# Designing a nanobody against an Immunity protein 45 domain

The target was an Immunity protein 45 domain-containing protein from Capnocytophaga.

Target sequence: MNKLKINVVTLKEDEYLIRDSIRFENCSYLQLLIDYEDIATYPDFEDMLIVPSELCKSSLQTGEYLLFTCACGVADDGGWSKIKVTHSEAIVQWDFLRGKPYCFKFSKENYLKEIQIINKKSYTFIPKEIIFPEI

Starting nanobody, numbered sequentially along the chain: QVQLQESGGGLVQAGGSLRLSCAASGTLSGVQYMGWYRQAPGKEREFVAAITRTGSTLYADSVKGRFTISRDNAKNTVYLQMNSLKPEDTAVYYCAVSLDTVIGVDYVSYWGQGTQVTVSS

Computed backbone of the complex, before any changes:
Amino acid sequence: MNKLKINVVTLKEDEYLIRDSIRFENCSYLQLLIDYEDIATYPDFEDMLIVPSELCKSSLQTGEYLLFTCACGVADDGGWSKIKVTHSEAIVQWDFLRGKPYCFKFSKENYLKEIQIINKKSYTFIPKEIIFPEI
Amino acid sequence: QVQLQESGGGLVQAGGSLRLSCAASGTLSGVQYMGWYRQAPGKEREFVAAITRTGSTLYADSVKGRFTISRDNAKNTVYLQMNSLKPEDTAVYYCAVSLDTVIGVDYVSYWGQGTQVTVSS
Repeated sequence: MNKLKINVVTLKEDEYLIRDSIRFENCSYLQLLIDYEDIATYPDFEDMLIVPSELCKSSLQTGEYLLFTCACGVADDGGWSKIKVTHSEAIVQWDFLRGKPYCFKFSKENYLKEIQIINKKSYTFIPKEIIFPEI
Repeated sequence: QVQLQESGGGLVQAGGSLRLSCAASGTLSGVQYMGWYRQAPGKEREFVAAITRTGSTLYADSVKGRFTISRDNAKNTVYLQMNSLKPEDTAVYYCAVSLDTVIGVDYVSYWGQGTQVTVSS
């Protein structure tokens, strides 16, 4: 069972977040720790942002959610795709559908508790909008 | 666990150029960026330039277009080419290494000892 921790990081004046050569300031972003490690430090997750609205939706039911996206806000840029989130009796499981060899299993209690932090305050989150390329 | 050795500081006249070097050694796994901060007398330490693990570069607005950061991956060394120097660039320049992707003094993991840059009129 993996342990999920979600932090909201609010950038102070003179602080900048860098993702994919893009500088973000005066905003908040989600830091996600799996088993006490910031997932952004994994090579497979470099230059990504966590999508707060998709993460919240994923707590409600089984489905496919774009939990991670590129910093530019284009869903298909850099190979990011939706992740299968499966709710069972006591477990929420993430299965990466394309190109990444990860499967994470969280207790439902841990998952639901951590996601509540996203709506604790009125944050100015990035990314603001997800642009899905037209087929 | 990371040791940083700066070099290349000195005295230069306004309009001149200097090149700073910072050699990093020790355990470099997990490093997200290397870069430079500076501290003028009586002022807070401020960001100057950074180069990320993937090679992306970022500059403070005050140095953009005049300073260039680069890296030699084989030597784990970053360079700061400083052109068109102004008296306002006078400061101690610190090499910085961070395990975090946020740019900010509070997010720097390892600091060098600093090298003085003095720009005279």

All structures and changes in binding described here were computed, and none was checked by experiment.

## The CDR3 and CDR2 loops

The first variant put tyrosine in place of Ile103, in the binder's CDR3, and this lowered predicted binding. Tyrosine is larger and more polar than isoleucine, but neither design could be placed reliably on the target, so no contact explained the loss. The starting sequence remained the current lead.

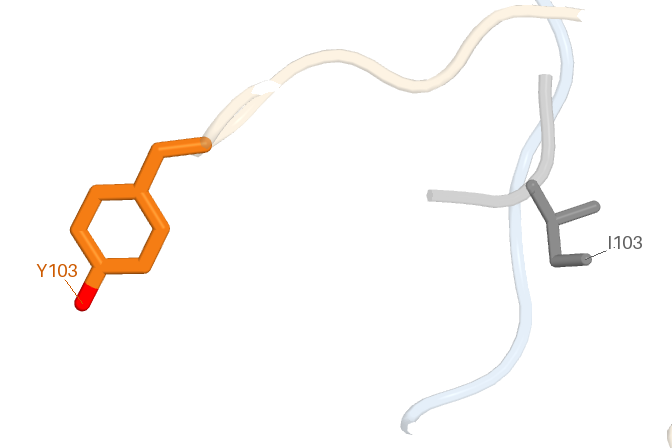
Tyrosine in place of Ile103, with the old binder laid onto the new pose and no target residue near enough to draw; close-ups show old side chains in gray, new ones in orange and target residues in blue. In every panel, a dashed line is a polar contact in that particular model; some don't hold up in repeat predictions, and the text doesn't count them.

Once histidine stood in place of Arg53 in CDR2, predicted affinity was about unchanged. The edit exchanged a long, positive side chain for a compact, mostly neutral ring. The binding position stayed uncertain, and arginine was kept.

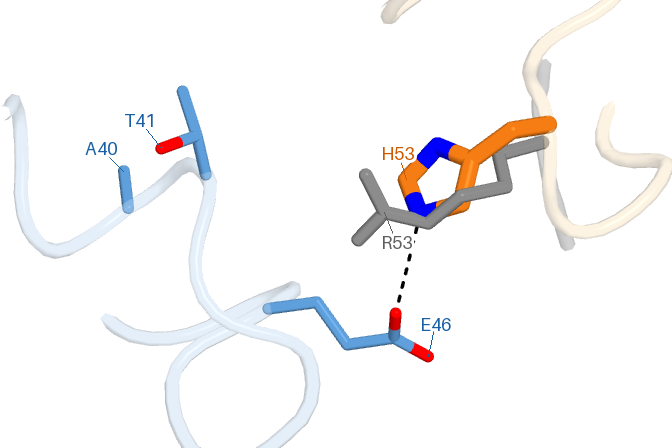
Histidine in place of Arg53, shown with the target's Ala40, Thr41 and Glu46.

The variant bearing alanine in place of Gly104, in CDR3, underperformed the current lead in the prediction. Alanine adds a methyl group and restricts the backbone, but without a dependable model of either complex, the cause was unclear.

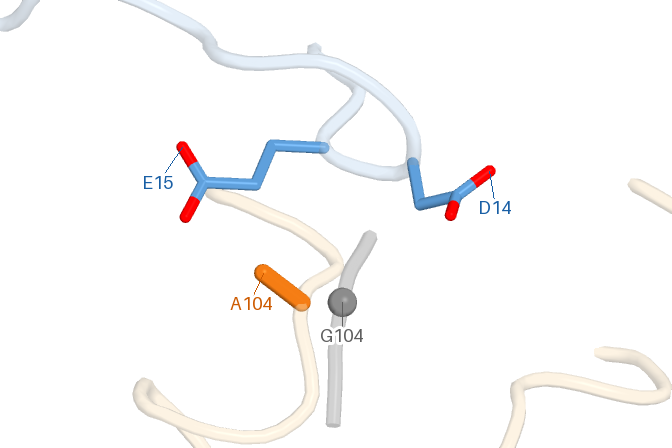
Alanine in place of Gly104, shown with the target's Asp14 and Glu15.

Relative to the current lead, serine in place of Gly104 was predicted to bind better. A credible pose now emerged, with Ser104 resting against Glu15, in a target loop, and hydrogen-bonding to it. Serine differs from alanine only by a hydroxyl, so that group, a good partner for a carboxylate, probably made the difference. This variant became the current lead.

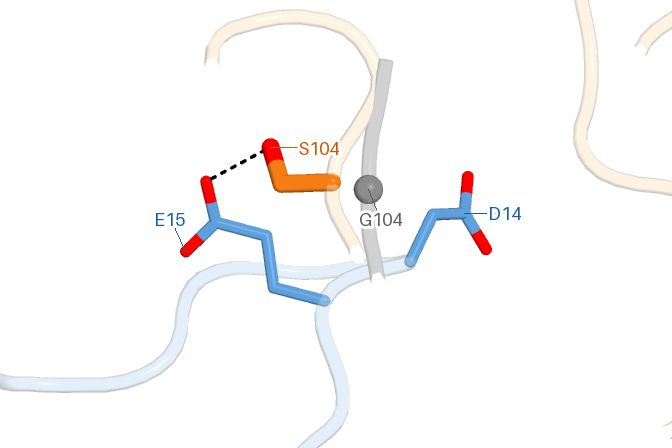
Serine in place of Gly104, shown with the target's Asp14 and Glu15.

## CDR2 and the target's strands

With proline in place of Leu58, the modelled binder engaged the target worse than the current lead did. Leucine had lain against the target's Tyr16, Ile18 and Arg23, whereas the proline variant had no reliable pose. Proline has less reach and lacks a backbone NH, so it may have both removed packing and distorted CDR2. Leucine stayed.

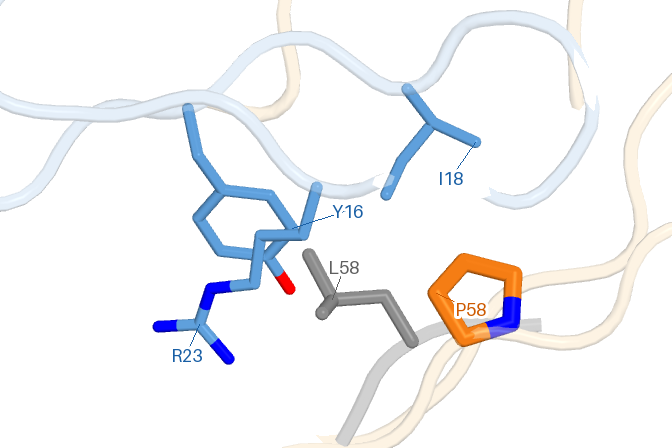
Proline in place of Leu58, shown with the target's Tyr16, Ile18 and Arg23.

After serine was put in place of Thr57, predicted affinity was on a par with the current lead. Both side chains only grazed the target's Ile18, which suggested that threonine's extra methyl mattered little. The binder's Arg53 gained a hydrogen bond to the backbone of the target's Thr41, without evident benefit, and the edit was not kept.

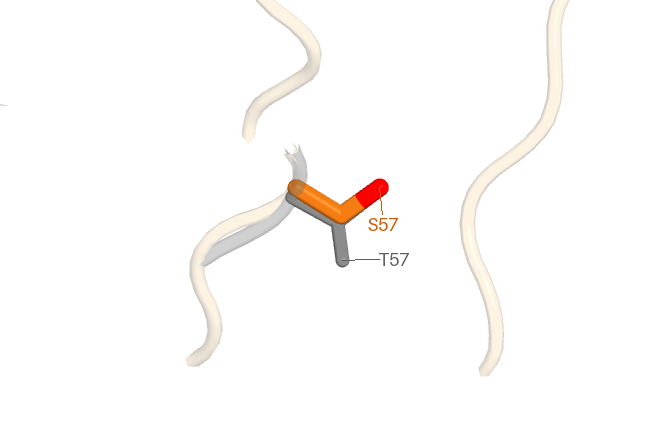
Serine in place of Thr57, with no target residue near enough to draw.

Valine in place of Thr52 raised predicted binding. Threonine had only brushed Ile18, on a target strand, while valine packed against it. The two residues have nearly the same shape, but valine carries a methyl where threonine has a hydroxyl, which probably suited this hydrophobic neighbour better. Val52 joined Ser104 in the current lead.

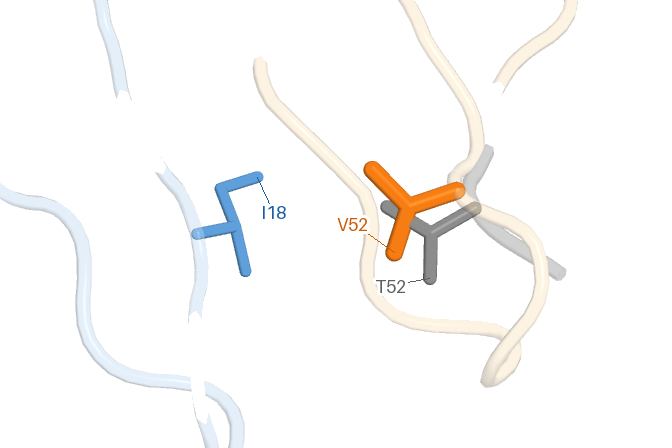
Valine in place of Thr52, shown with the target's Ile18.

## Along CDR3, with a site in CDR1

Once leucine stood in place of Thr101, predicted affinity was far lower. Threonine had packed against the target's Arg19 and hydrogen-bonded to it, and with leucine the complex could no longer be modelled with confidence. Leucine's side chain cannot make such a bond, which this particular design may have relied on. The edit was set aside.

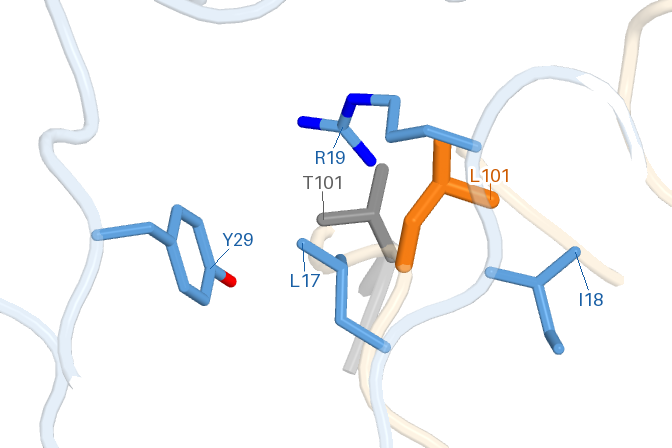
Leucine in place of Thr101, shown with the target's Leu17, Ile18, Arg19 and Tyr29.

The variant bearing leucine in place of Val105 performed much like the current lead in the prediction. Neither residue made lasting contact with the target, so the larger side chain apparently had nothing to grip. Valine was retained.

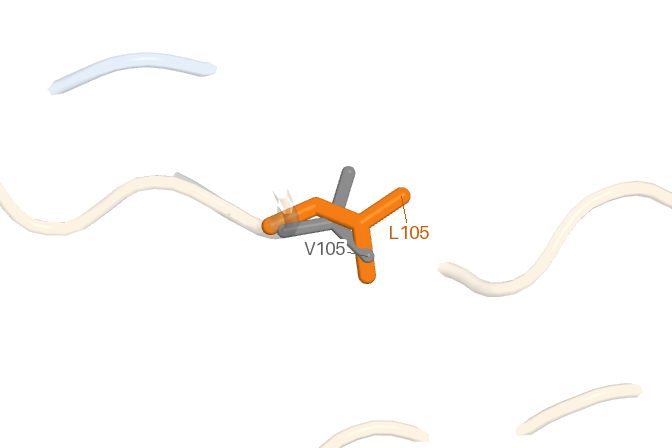
Leucine in place of Val105, with no target residue near enough to draw.

Relative to the current lead, isoleucine in place of Val102 was expected to bind about the same. Valine had packed against the target's Leu11 and Tyr29; isoleucine kept Leu11 but traded Tyr29 for Glu15. The site seemed to accept either branched hydrophobic residue, and valine stayed.

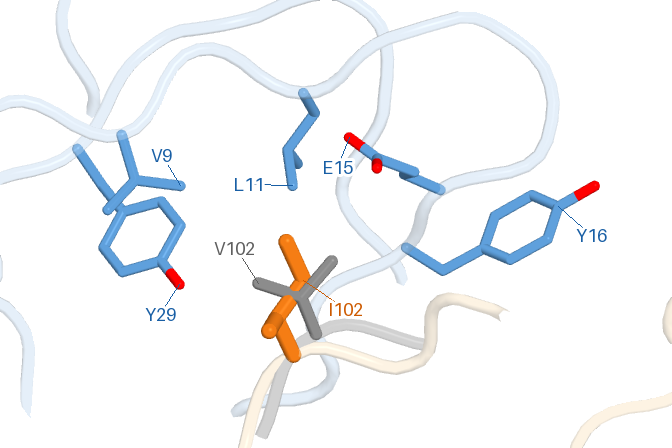
Isoleucine in place of Val102, shown with the target's Val9, Leu11, Glu15, Tyr16 and Tyr29.

With phenylalanine in place of Leu28 and arginine in place of Tyr107, the target was engaged better than by the current lead, according to the model. Position 28, in CDR1, had no consistent target contact before or after. Tyr107, in CDR3, had none either, but arginine formed a salt bridge with the target's Glu15, and the binder's Val102 now packed against that glutamate too.

The gain came although Val52 lost its packing on the target's Ile18 and Thr101 lost its hydrogen bond to the target's Arg19. This variant alone could not divide the credit between the edits, and both entered the current lead.

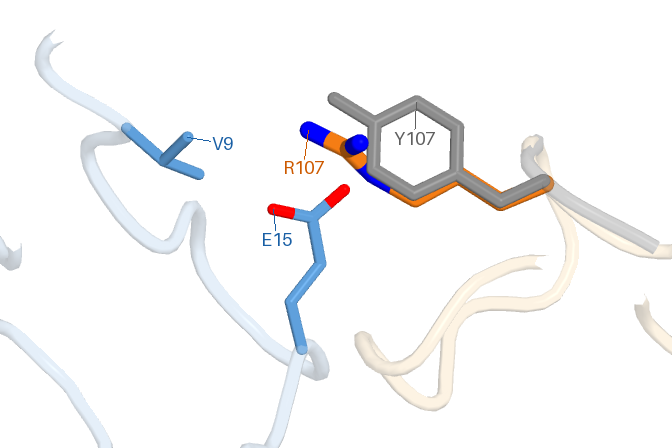
Arginine in place of Tyr107, shown with the target's Val9 and Glu15.

After tyrosine was put back in place of Arg107, the binder showed a loss in predicted affinity. The salt bridge gave way to a glancing contact with the target's Glu15, and a new one between the binder's Asp61 and the target's Arg23 did not compensate. Because Phe28 remained, this comparison isolated arginine's contribution, most plausibly its charge pairing with Glu15. Arg107 was kept.

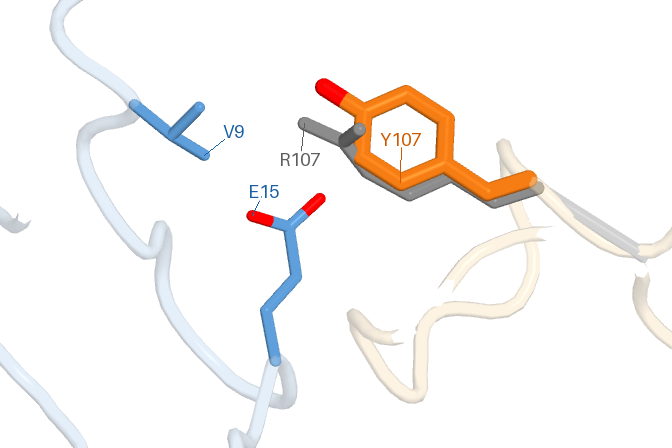
Tyrosine in place of Arg107, shown with the target's Val9 and Glu15.

Together, glutamate in place of Val52 and isoleucine in place of Thr101 sharply lowered predicted binding. In the current lead, Val52 lightly touched the target's Ile18, and Thr101 skimmed its Tyr16, Leu17, Arg19, Tyr29 and Asp38. The variant had no trustworthy pose. A charge beside Ile18 could have been costly, as could isoleucine's branched bulk, but the effects could not be separated. Both edits were dropped.

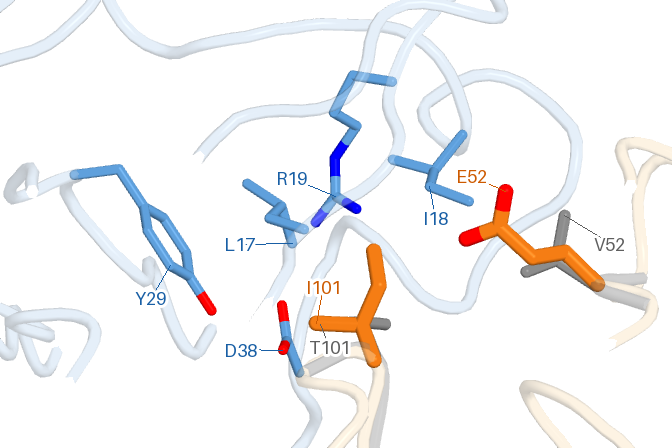
Isoleucine in place of Thr101 and glutamate in place of Val52, laid onto the earlier design's pose, with the target's Leu17, Ile18, Arg19, Tyr29 and Asp38.

Once leucine again stood in place of Thr101, now alongside Phe28 and Arg107, predicted affinity was higher. Leucine kept threonine's light contacts and also reached Ala40, in a target helix, while the binder's Val52 regained its packing on Ile18.

The same edit had earlier been very damaging in the model. By now, however, Thr101 had already lost its hydrogen bond to the target's Arg19, so replacing it probably sacrificed little. An edit's value depended on the surrounding sequence, and this time Leu101 entered the current lead.

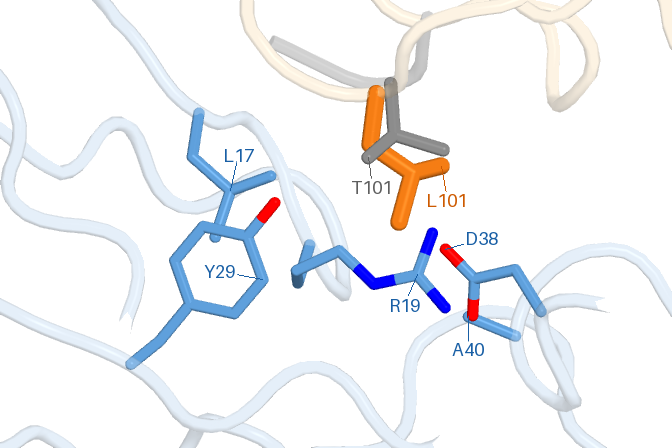
Leucine in place of Thr101, shown with the target's Leu17, Arg19, Tyr29, Asp38 and Ala40.

The variant bearing leucine in place of Val105 and serine in place of Asp106 roughly matched the current lead in predicted binding. Position 105 again made no lasting contact. Asp106 had held a negative charge near the target's Glu15, and serine replaced this with a faint, neutral contact. Removing the like charge brought no evident gain in this pairing, and neither edit was kept.

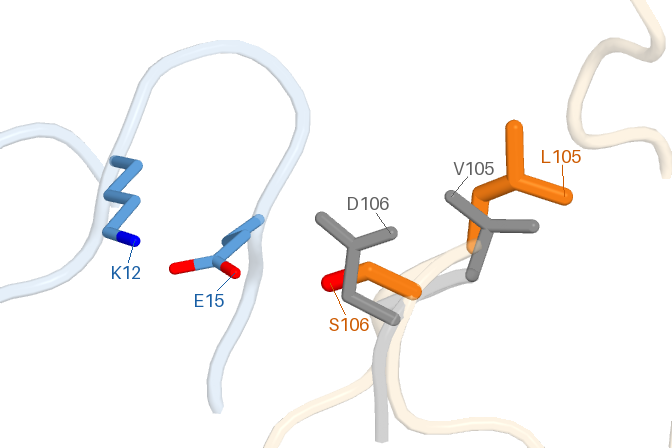
Serine in place of Asp106 and leucine in place of Val105, shown with the target's Lys12 and Glu15.

## CDR1

Relative to the current lead, phenylalanine in place of Val31 was predicted to bind far worse. Neither residue touched the target consistently, and the binder's Asp106 actually moved away from the like charge of Glu15, so the contacts did not explain the loss. The large ring may have disturbed the binder's own loops. Valine stayed.

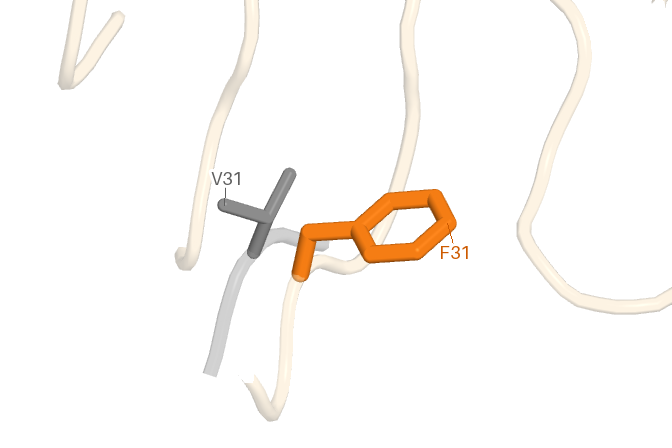
Phenylalanine in place of Val31, with no target residue near enough to draw.

With histidine in place of Tyr33, the modelled binder engaged the target better than the current lead did. Again, neither side chain had a stable target contact to account for the result. The smaller ring might have let neighbouring loops settle differently. His33 was carried forward.

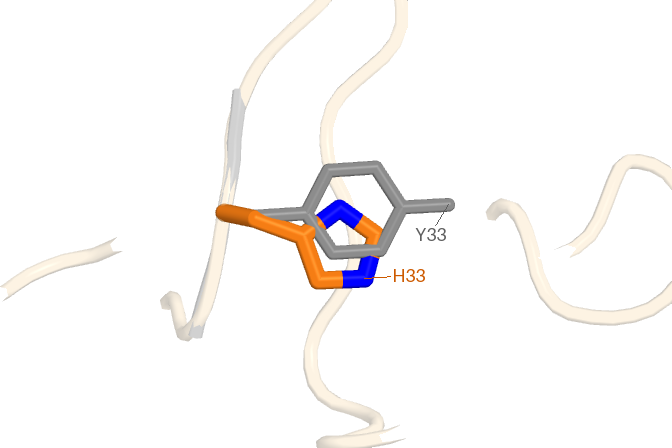
Histidine in place of Tyr33, with no target residue near enough to draw.

## The contacts at Ile18 and Glu15

After leucine was put in place of Val52 and lysine in place of Val102, predicted affinity fell below that of the current lead. Leu52 packed against the target's Ile18, as valine had. Val102 had lain against the target's Leu11, Glu15 and Tyr29. Lysine lost Tyr29 but added packing on Val9, a hydrogen bond to the backbone of Thr10 and a salt bridge with Glu15.

Elsewhere, the binder's Phe47 and Leu101 packed against the target's Tyr16 and Ala40, respectively, and its Tyr59 made a backbone hydrogen bond to Arg23. Yet Arg107 lost its own bridge to Glu15, perhaps through competition with lysine. Neither edit could be blamed alone, and both were dropped: added contacts had not guaranteed a better prediction.

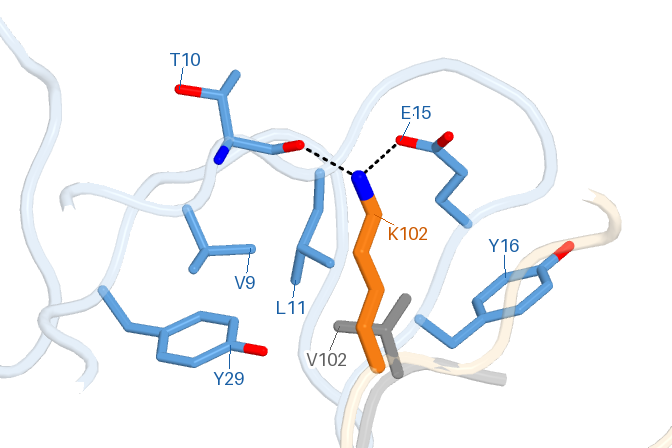
Lysine in place of Val102, shown with the target's Val9, Thr10, Leu11, Glu15, Tyr16 and Tyr29.

## The whole interface

The best design carried Phe28, His33, Val52, Leu101, Ser104 and Arg107. It was predicted to bind far better than the starting nanobody, with moderate confidence in the modelled interface.

Final sequence: QVQLQESGGGLVQAGGSLRLSCAASGTFSGVQHMGWYRQAPGKEREFVAAIVRTGSTLYADSVKGRFTISRDNAKNTVYLQMNSLKPEDTAVYYCAVSLDLVISVDRVSYWGQGTQVTVSS

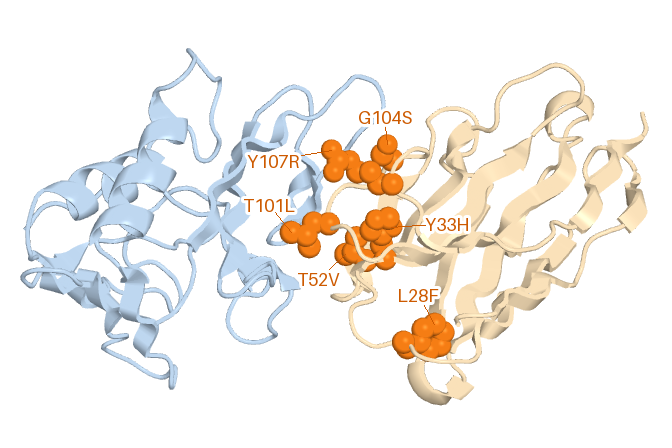
The final complex, with the target in pale blue, the binder in pale orange and side chains that differ from the start as orange spheres.

The predictions favored a binder that met the target's Glu15 with a small hydroxyl side chain at 104 and arginine at 107. Around these, they favored hydrophobic packing: valine at 52 against Ile18, leucine at 58 against Tyr16 and Arg23, and valine or isoleucine at 102 against Leu11. The binder's Ile103 packed against Tyr16 and Ile18 and shared a backbone-to-backbone hydrogen bond with Tyr16.

At the rim, the binder's Arg53 formed a salt bridge with the target's Glu46, and Thr54 packed against the same residue. Its Ser56 hydrogen-bonded to the target's Ser21, and its Gln32 rested on Thr41. Like charges remained between the binder's Asp106 and the target's Glu15, and between its Lys64 and the target's Arg23.

The predictions argued against proline at 58, phenylalanine at 31, tyrosine at 103 or 107, and alanine at 104. They also disfavored Glu52 combined with Ile101, and Leu52 combined with Lys102. Histidine at 33 was favored despite making no steady contact, and leucine at 101 only in the design where threonine's hydrogen bond to the target's Arg19 had already gone.